Designing an antibody Fv against a bacterial DUF4287 domain

This site, on a bacterial DUF4287 domain-containing protein, mixes tryptophans and aliphatic side chains with amides, lysines and arginines. A binder has to cover the greasy parts without stranding the polar groups beside them. All structures here are model-generated, and the effects on binding are predicted from those interfaces rather than measured.

Target sequence: MKVARNLSDETIKNKTGKSTDEWNKIIEDFGSKNHTEIAKFLREKHKVNPWWAQIITNRYEWARGLRKI

Starting Fv: VH: DVQLKQSGSSLVQPSQSLSVTCTVSGFSLTDYFVHWVRQSPGKGLEWLGVIEDDGITFYNAAFISRLSITKDNSKSQVFFKMNSLQARDTAIYYCARKSPDYGTHLAMLYWGQGTSVTVSS VL: DIQVTQTPSSLSASLGGKVTITCKTSQDIYGYLAWYQHKPGKGPRLLIHYSSTLEPGIPSRFSGSGSGRDYSFSISNLEPEDIATYYCLQYDPLLTFGGGTKLEIK

Binder residues are marked HC (heavy chain) or LC (light chain) and numbered sequentially along each chain; unmarked residues belong to the target. Each variant is built on and compared with the running best, initially the starting Fv, and its mutations carry forward only if it takes over.

The first variant, HC F58L, HC Y59D, HC G103L and LC P93A, is a poorer predicted binder. Beforehand, HC Phe58 in CDR-H2 lies against Leu7 and Trp52, HC Tyr59 against Lys2, and LC Pro93 against Gln54 and Ile55. Smaller side chains may cover these less well, but the variant has no reliable pose to confirm it.

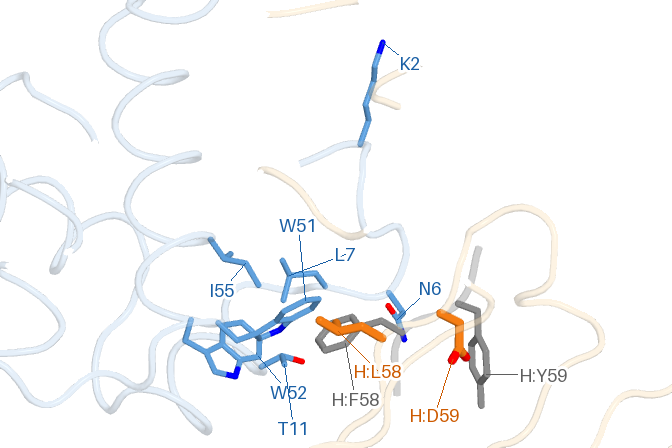
HC F58L and HC Y59D near Lys2, Leu7 and Trp52, with old side chains gray, new ones orange and target residues blue. Only one of the repeated predictions is pictured each time, with dashes for its possible hydrogen bonds; the description keeps to bonds found in a majority of the models.

With HC I56Y, HC F58Q, HC G103L and LC Y32F, predicted binding is essentially unchanged. The mutations replace HC Ile56, which rests on Thr11 and Lys15, and remove the hydroxyl from LC Tyr32, a hydrogen-bond partner of His35. The new placement is uncertain, so any compensation goes unexplained.

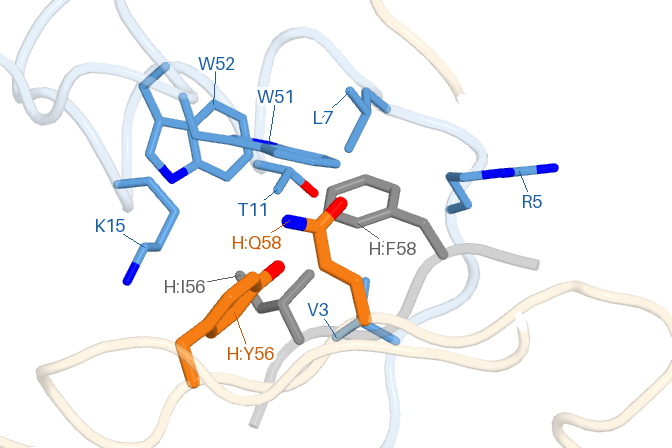
HC F58Q and HC I56Y beside Leu7, Thr11, Lys15 and Trp52.

HC F33Y, LC Q27V and LC D92F together underperform in silico. HC Phe33 had met Trp51, while LC Asp92 in CDR-L3 had a hydrogen bond to Gln54 and a salt bridge to Arg67. Phenylalanine can make neither bond, a plausible cost, though the model yields no dependable complex.

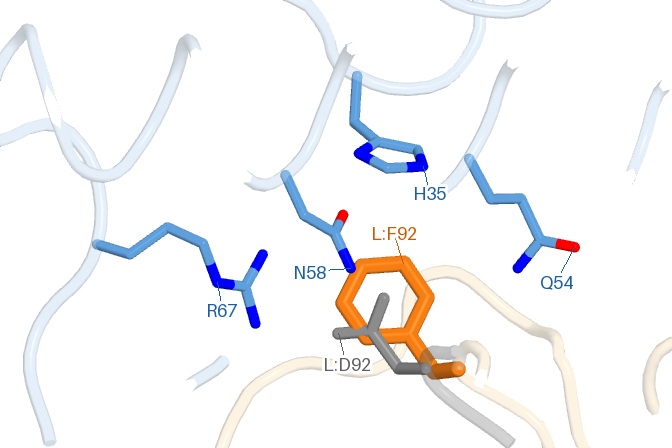
LC D92F among His35, Gln54, Asn58 and Arg67.

The calculation disfavors HC F33Y, HC F58M, HC G103S and LC P93I. The mutations alter the rings facing Trp51, Trp52 and Ile55 all at once. With the pose unresolved, blame cannot be assigned.

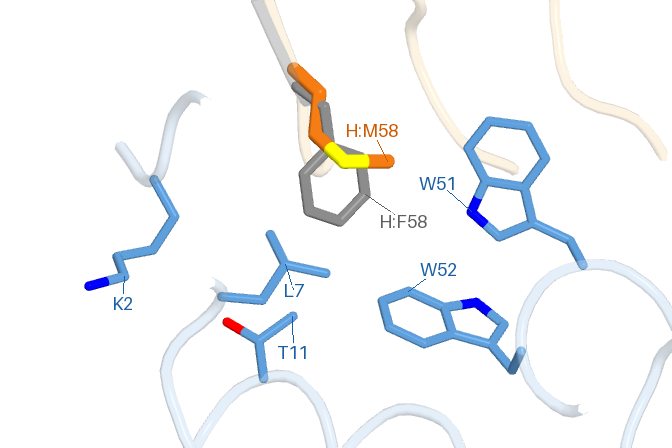
HC F58M near Leu7, Trp51 and Trp52.

HC Y59W, HC G103D and LC D92H score below the running best. Histidine lacks the negative charge that LC Asp92 offered Arg67, and aspartate adds one where HC Gly103 grazed Arg43 and Pro50. No trustworthy structure shows which matters.

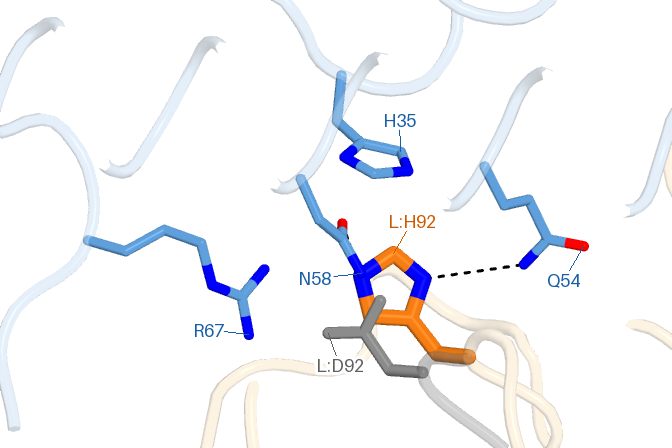
LC D92H with Gln54, Asn58 and Arg67.

HC E52D, HC H105Y and LC Y30H give a far better predicted binder, which becomes the running best. The shorter HC Asp52 keeps the Lys15 salt bridge and Trp52 hydrogen bond, while HC Ile56 takes over packing against Trp52. LC His30 stays against His35 and now hydrogen-bonds to Arg67, where tyrosine only packed. HC Tyr105 makes no lasting contact. A better polar fit may explain the gain, but no mutation is isolated.

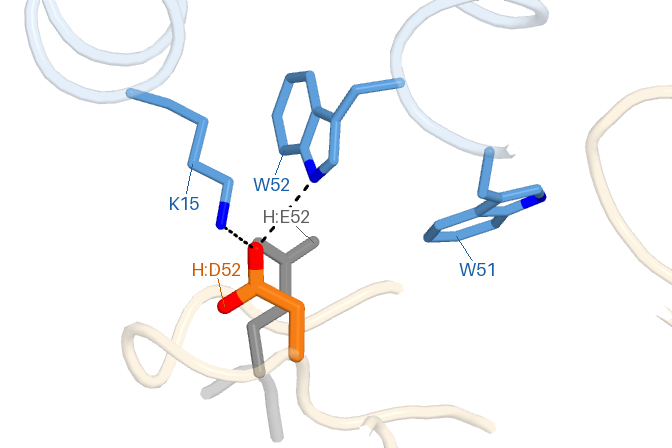
HC E52D beside Lys15, Trp51 and Trp52.

Predicted binding is sharply reduced by HC D52K, LC Q27R, LC D28N and LC Y32N. The variant cannot be placed reliably, but repulsion is a reasonable suspect: lysine replaces an acid paired with Lys15, and arginine arrives near Arg67 and Lys68. The LC Tyr32 ring against His35 and Gln54 also goes.

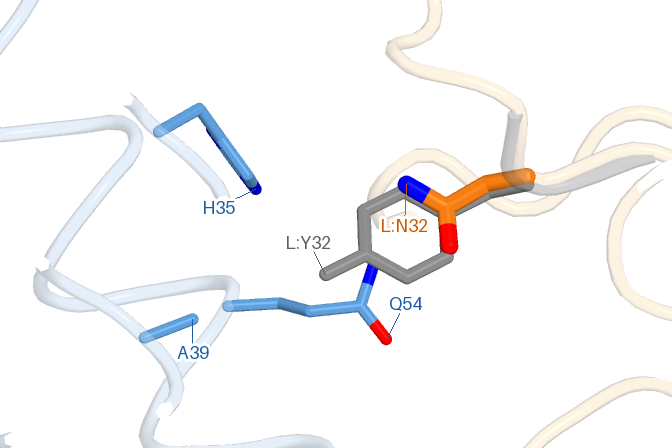
LC Y32N near His35 and Gln54, with the variant laid onto the earlier design's pose.

HC L106N, LC D92N and LC L94F score about level with the running best. LC Asn92 trades the Arg67 salt bridge for hydrogen bonds to Gln54 and Asn58, and LC Phe94 reaches Ala4 and Leu7 as well as Trp51. In CDR-H3, HC Asn106 gives up leucine's packing on Pro50, Trp51 and Gln54. Gains and losses may cancel.

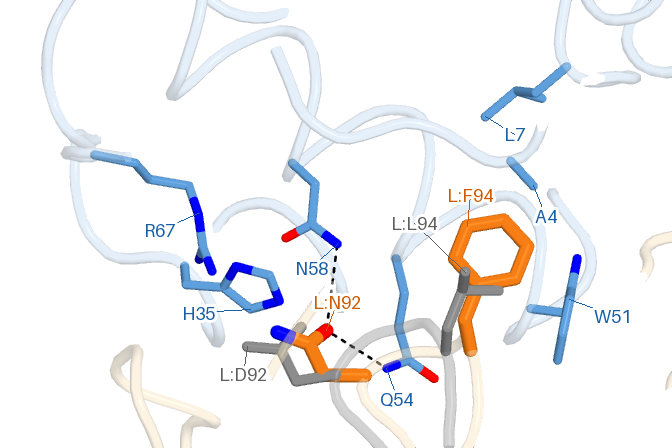
LC L94F and LC D92N with Ala4, Leu7, Trp51, Gln54 and Asn58.

HC V50Y, HC Y59N, LC Y32N and LC Y91F are strongly disfavored by the calculation. Tyrosine may crowd Trp51 where HC Val50 fitted, and the LC Tyr32 ring is again missing. LC Tyr91 bonded to Gln54 through its backbone, which phenylalanine could also do. Without a settled pose, these remain guesses.

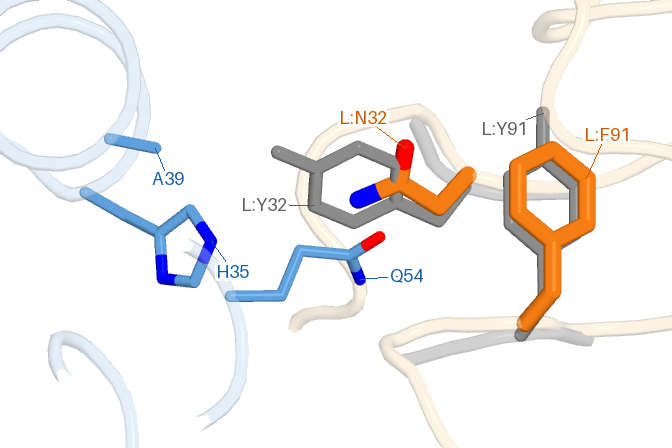
LC Y32N and LC Y91F near His35 and Gln54, overlaid on the earlier design's pose.

The variant with HC T30S, HC L106R and LC H30Y scores far below the running best. LC Tyr30 packs against Arg67 without histidine's hydrogen bond, and HC position 30 stays clear of the target. HC Arg106 loses the leucine contacts, but so did asparagine, so a charge beside Pro50 and Trp51 may be the greater problem.

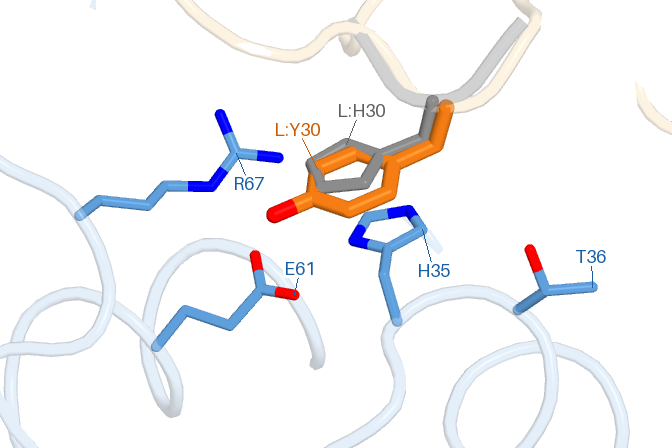
LC H30Y next to His35 and Arg67.

HC D54N, HC D101N, HC L106D and LC Y50S make a poorer predicted binder. HC Asn54 loses the salt bridge to Lys15, and HC Asp106 puts the opposite charge to arginine by the same nonpolar patch, again finding no steady partner. The other mutated positions had little or no contact.

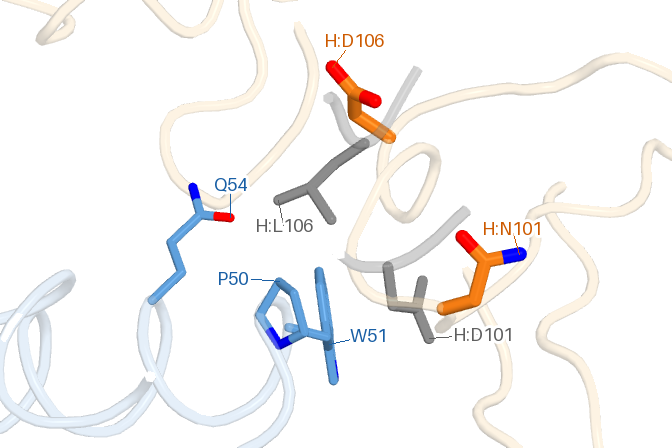
HC L106D and HC D101N near Pro50, Trp51 and Gln54.

Combining HC L106N, LC Q27L, LC D92N and LC L94F improves predicted binding, and all carry forward. Without LC Q27L this set was neutral, so the leucine makes the difference in this background. Glutamine only brushed the target, whereas LC Leu27 in CDR-L1 nestles against Arg67 and Ile69, probably burying their nonpolar carbons. The neighboring LC Asp28 gains a backbone hydrogen bond to Arg67, and LC Asn92 again bonds to Gln54 and Asn58.

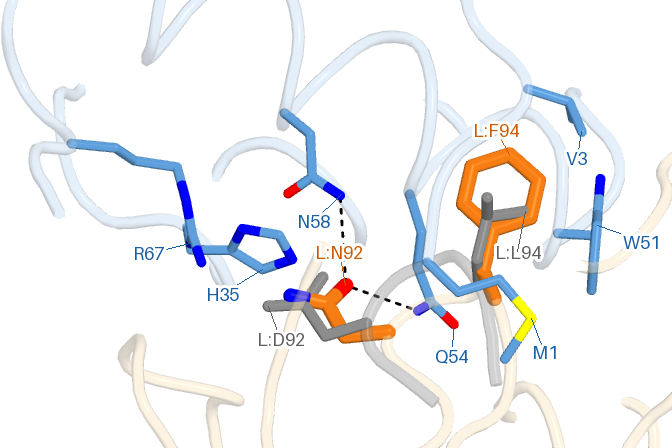
LC L94F and LC D92N with Val3, Trp51, Gln54 and Asn58.

Reverting HC D52E, LC H30Y, LC N92D and LC F94L yields a much poorer predicted binder. These positions had engaged Lys15, His35, Asn58 and Trp51, respectively. No credible pose emerges to show which contacts fail.

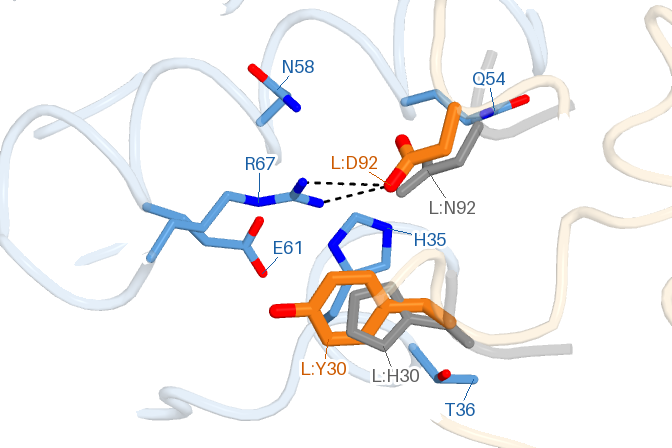
LC H30Y and LC N92D among His35, Gln54, Asn58 and Arg67.

HC F33P, LC D28E, LC N92R and LC T96S underperform badly in silico. Proline removes the ring lying on Asn49 and Trp51, and arginine replaces a compact partner for Gln54 and Asn58 with a long cation near Arg67. Either could hurt, though the binding geometry is undetermined.

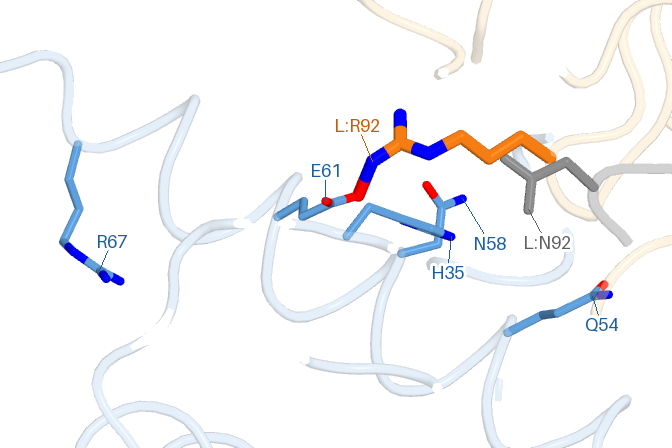
LC N92R near Gln54, Asn58 and Arg67.

HC I56V, HC G103K, LC H30Y and LC F94L leave predicted binding about where it was. HC Val56 slips off Lys15, LC Tyr30 loses the hydrogen bonds to His35 and Arg67, and LC Leu94 keeps Trp51 but not Val3. HC Lys103 retains glycine's backbone bond to Arg43. Since these LC reversions are tolerated here, suspicion for the failed reversion set shifts toward HC D52E and LC N92D.

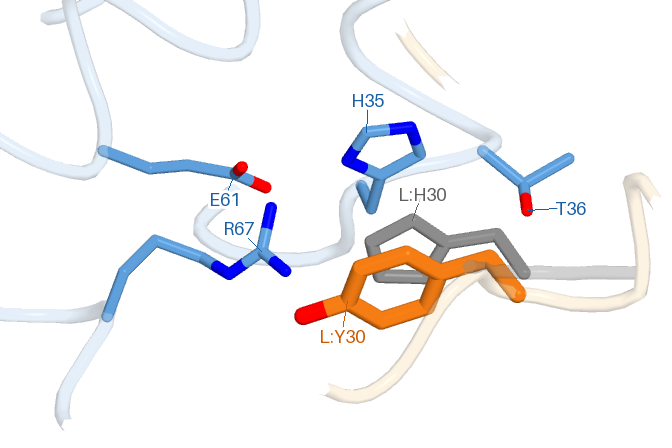
LC H30Y beside His35 and Arg67.

The calculation heavily disfavors HC F33Y, HC D52T, HC F58W and LC T96S. Threonine cannot form a salt bridge with Lys15, and tryptophan may overfill the space HC Phe58 occupies among Leu7, Trp51, Trp52 and Ile55. The pose is too uncertain to check either idea.

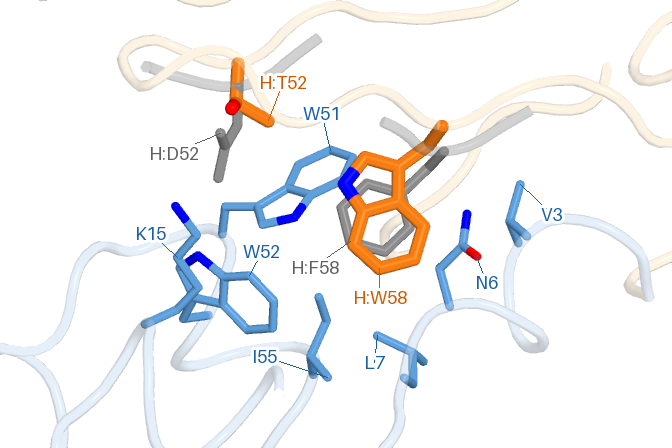
HC F58W and HC D52T with Leu7, Lys15, Trp52 and Ile55.

HC D54G, HC K98N, HC Y102P and HC G103L outperform the running best in silico and are kept. HC Pro102 sits against Arg43 and Pro50, where tyrosine merely grazed Pro50. HC Tyr105 now hydrogen-bonds to Asn49 and HC Asn106 reaches Trp51, while HC Asn98 makes no stable contact. A reshaped CDR-H3 may outweigh the losses, which include the HC Asp54 salt bridge to Lys15 and the HC Gly103 backbone bond to Arg43.

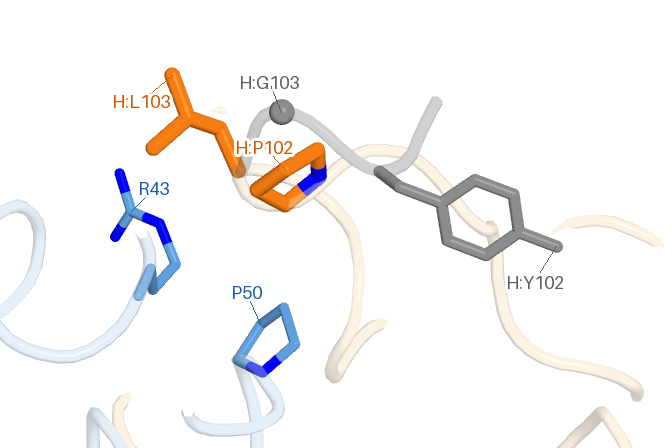
HC Y102P and HC G103L beside Arg43 and Pro50.

That variant is the overall best, a far better predicted binder than the starting Fv, with a confidently modelled interface.

Final Fv: VH: DVQLKQSGSSLVQPSQSLSVTCTVSGFSLTDYFVHWVRQSPGKGLEWLGVIDDGGITFYNAAFISRLSITKDNSKSQVFFKMNSLQARDTAIYYCARNSPDPLTYNAMLYWGQGTSVTVSS VL: DIQVTQTPSSLSASLGGKVTITCKTSLDIHGYLAWYQHKPGKGPRLLIHYSSTLEPGIPSRFSGSGSGRDYSFSISNLEPEDIATYYCLQYNPFLTFGGGTKLEIK

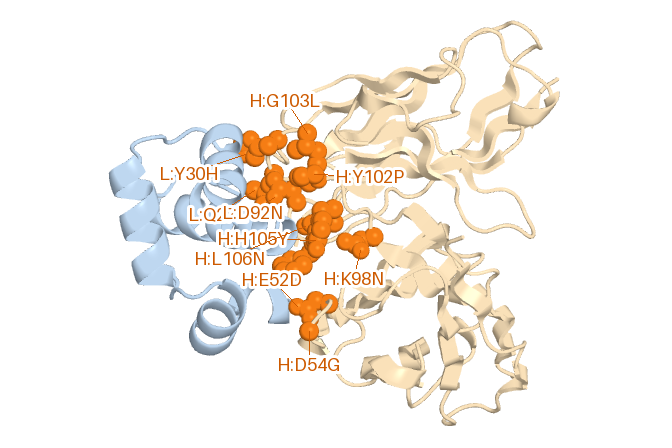
The final complex, with the target pale blue, the binder pale orange and side chains that differ from the start as orange spheres.

The predictions favor a largely nonpolar cover for Trp51 and its neighbors, supplied by HC Phe33, HC Val50, HC Phe58, HC Tyr105 and LC Pro93, Phe94 and Leu95, with HC Pro102 against Pro50. Around it they favor acids at HC 52 and 53 for Lys15, an aromatic ring at LC 32 and a neutral amide at LC 92 for Gln54 and Asn58. The best-isolated gain is leucine at LC 27, which ends up against Trp62 and Ile69.

They lean against losing the acid at HC 52, charges at HC 106, asparagine at LC 32, large side chains at LC 92 and replacing HC Phe33. Those mutations always came with others, so each is a caution rather than a rule.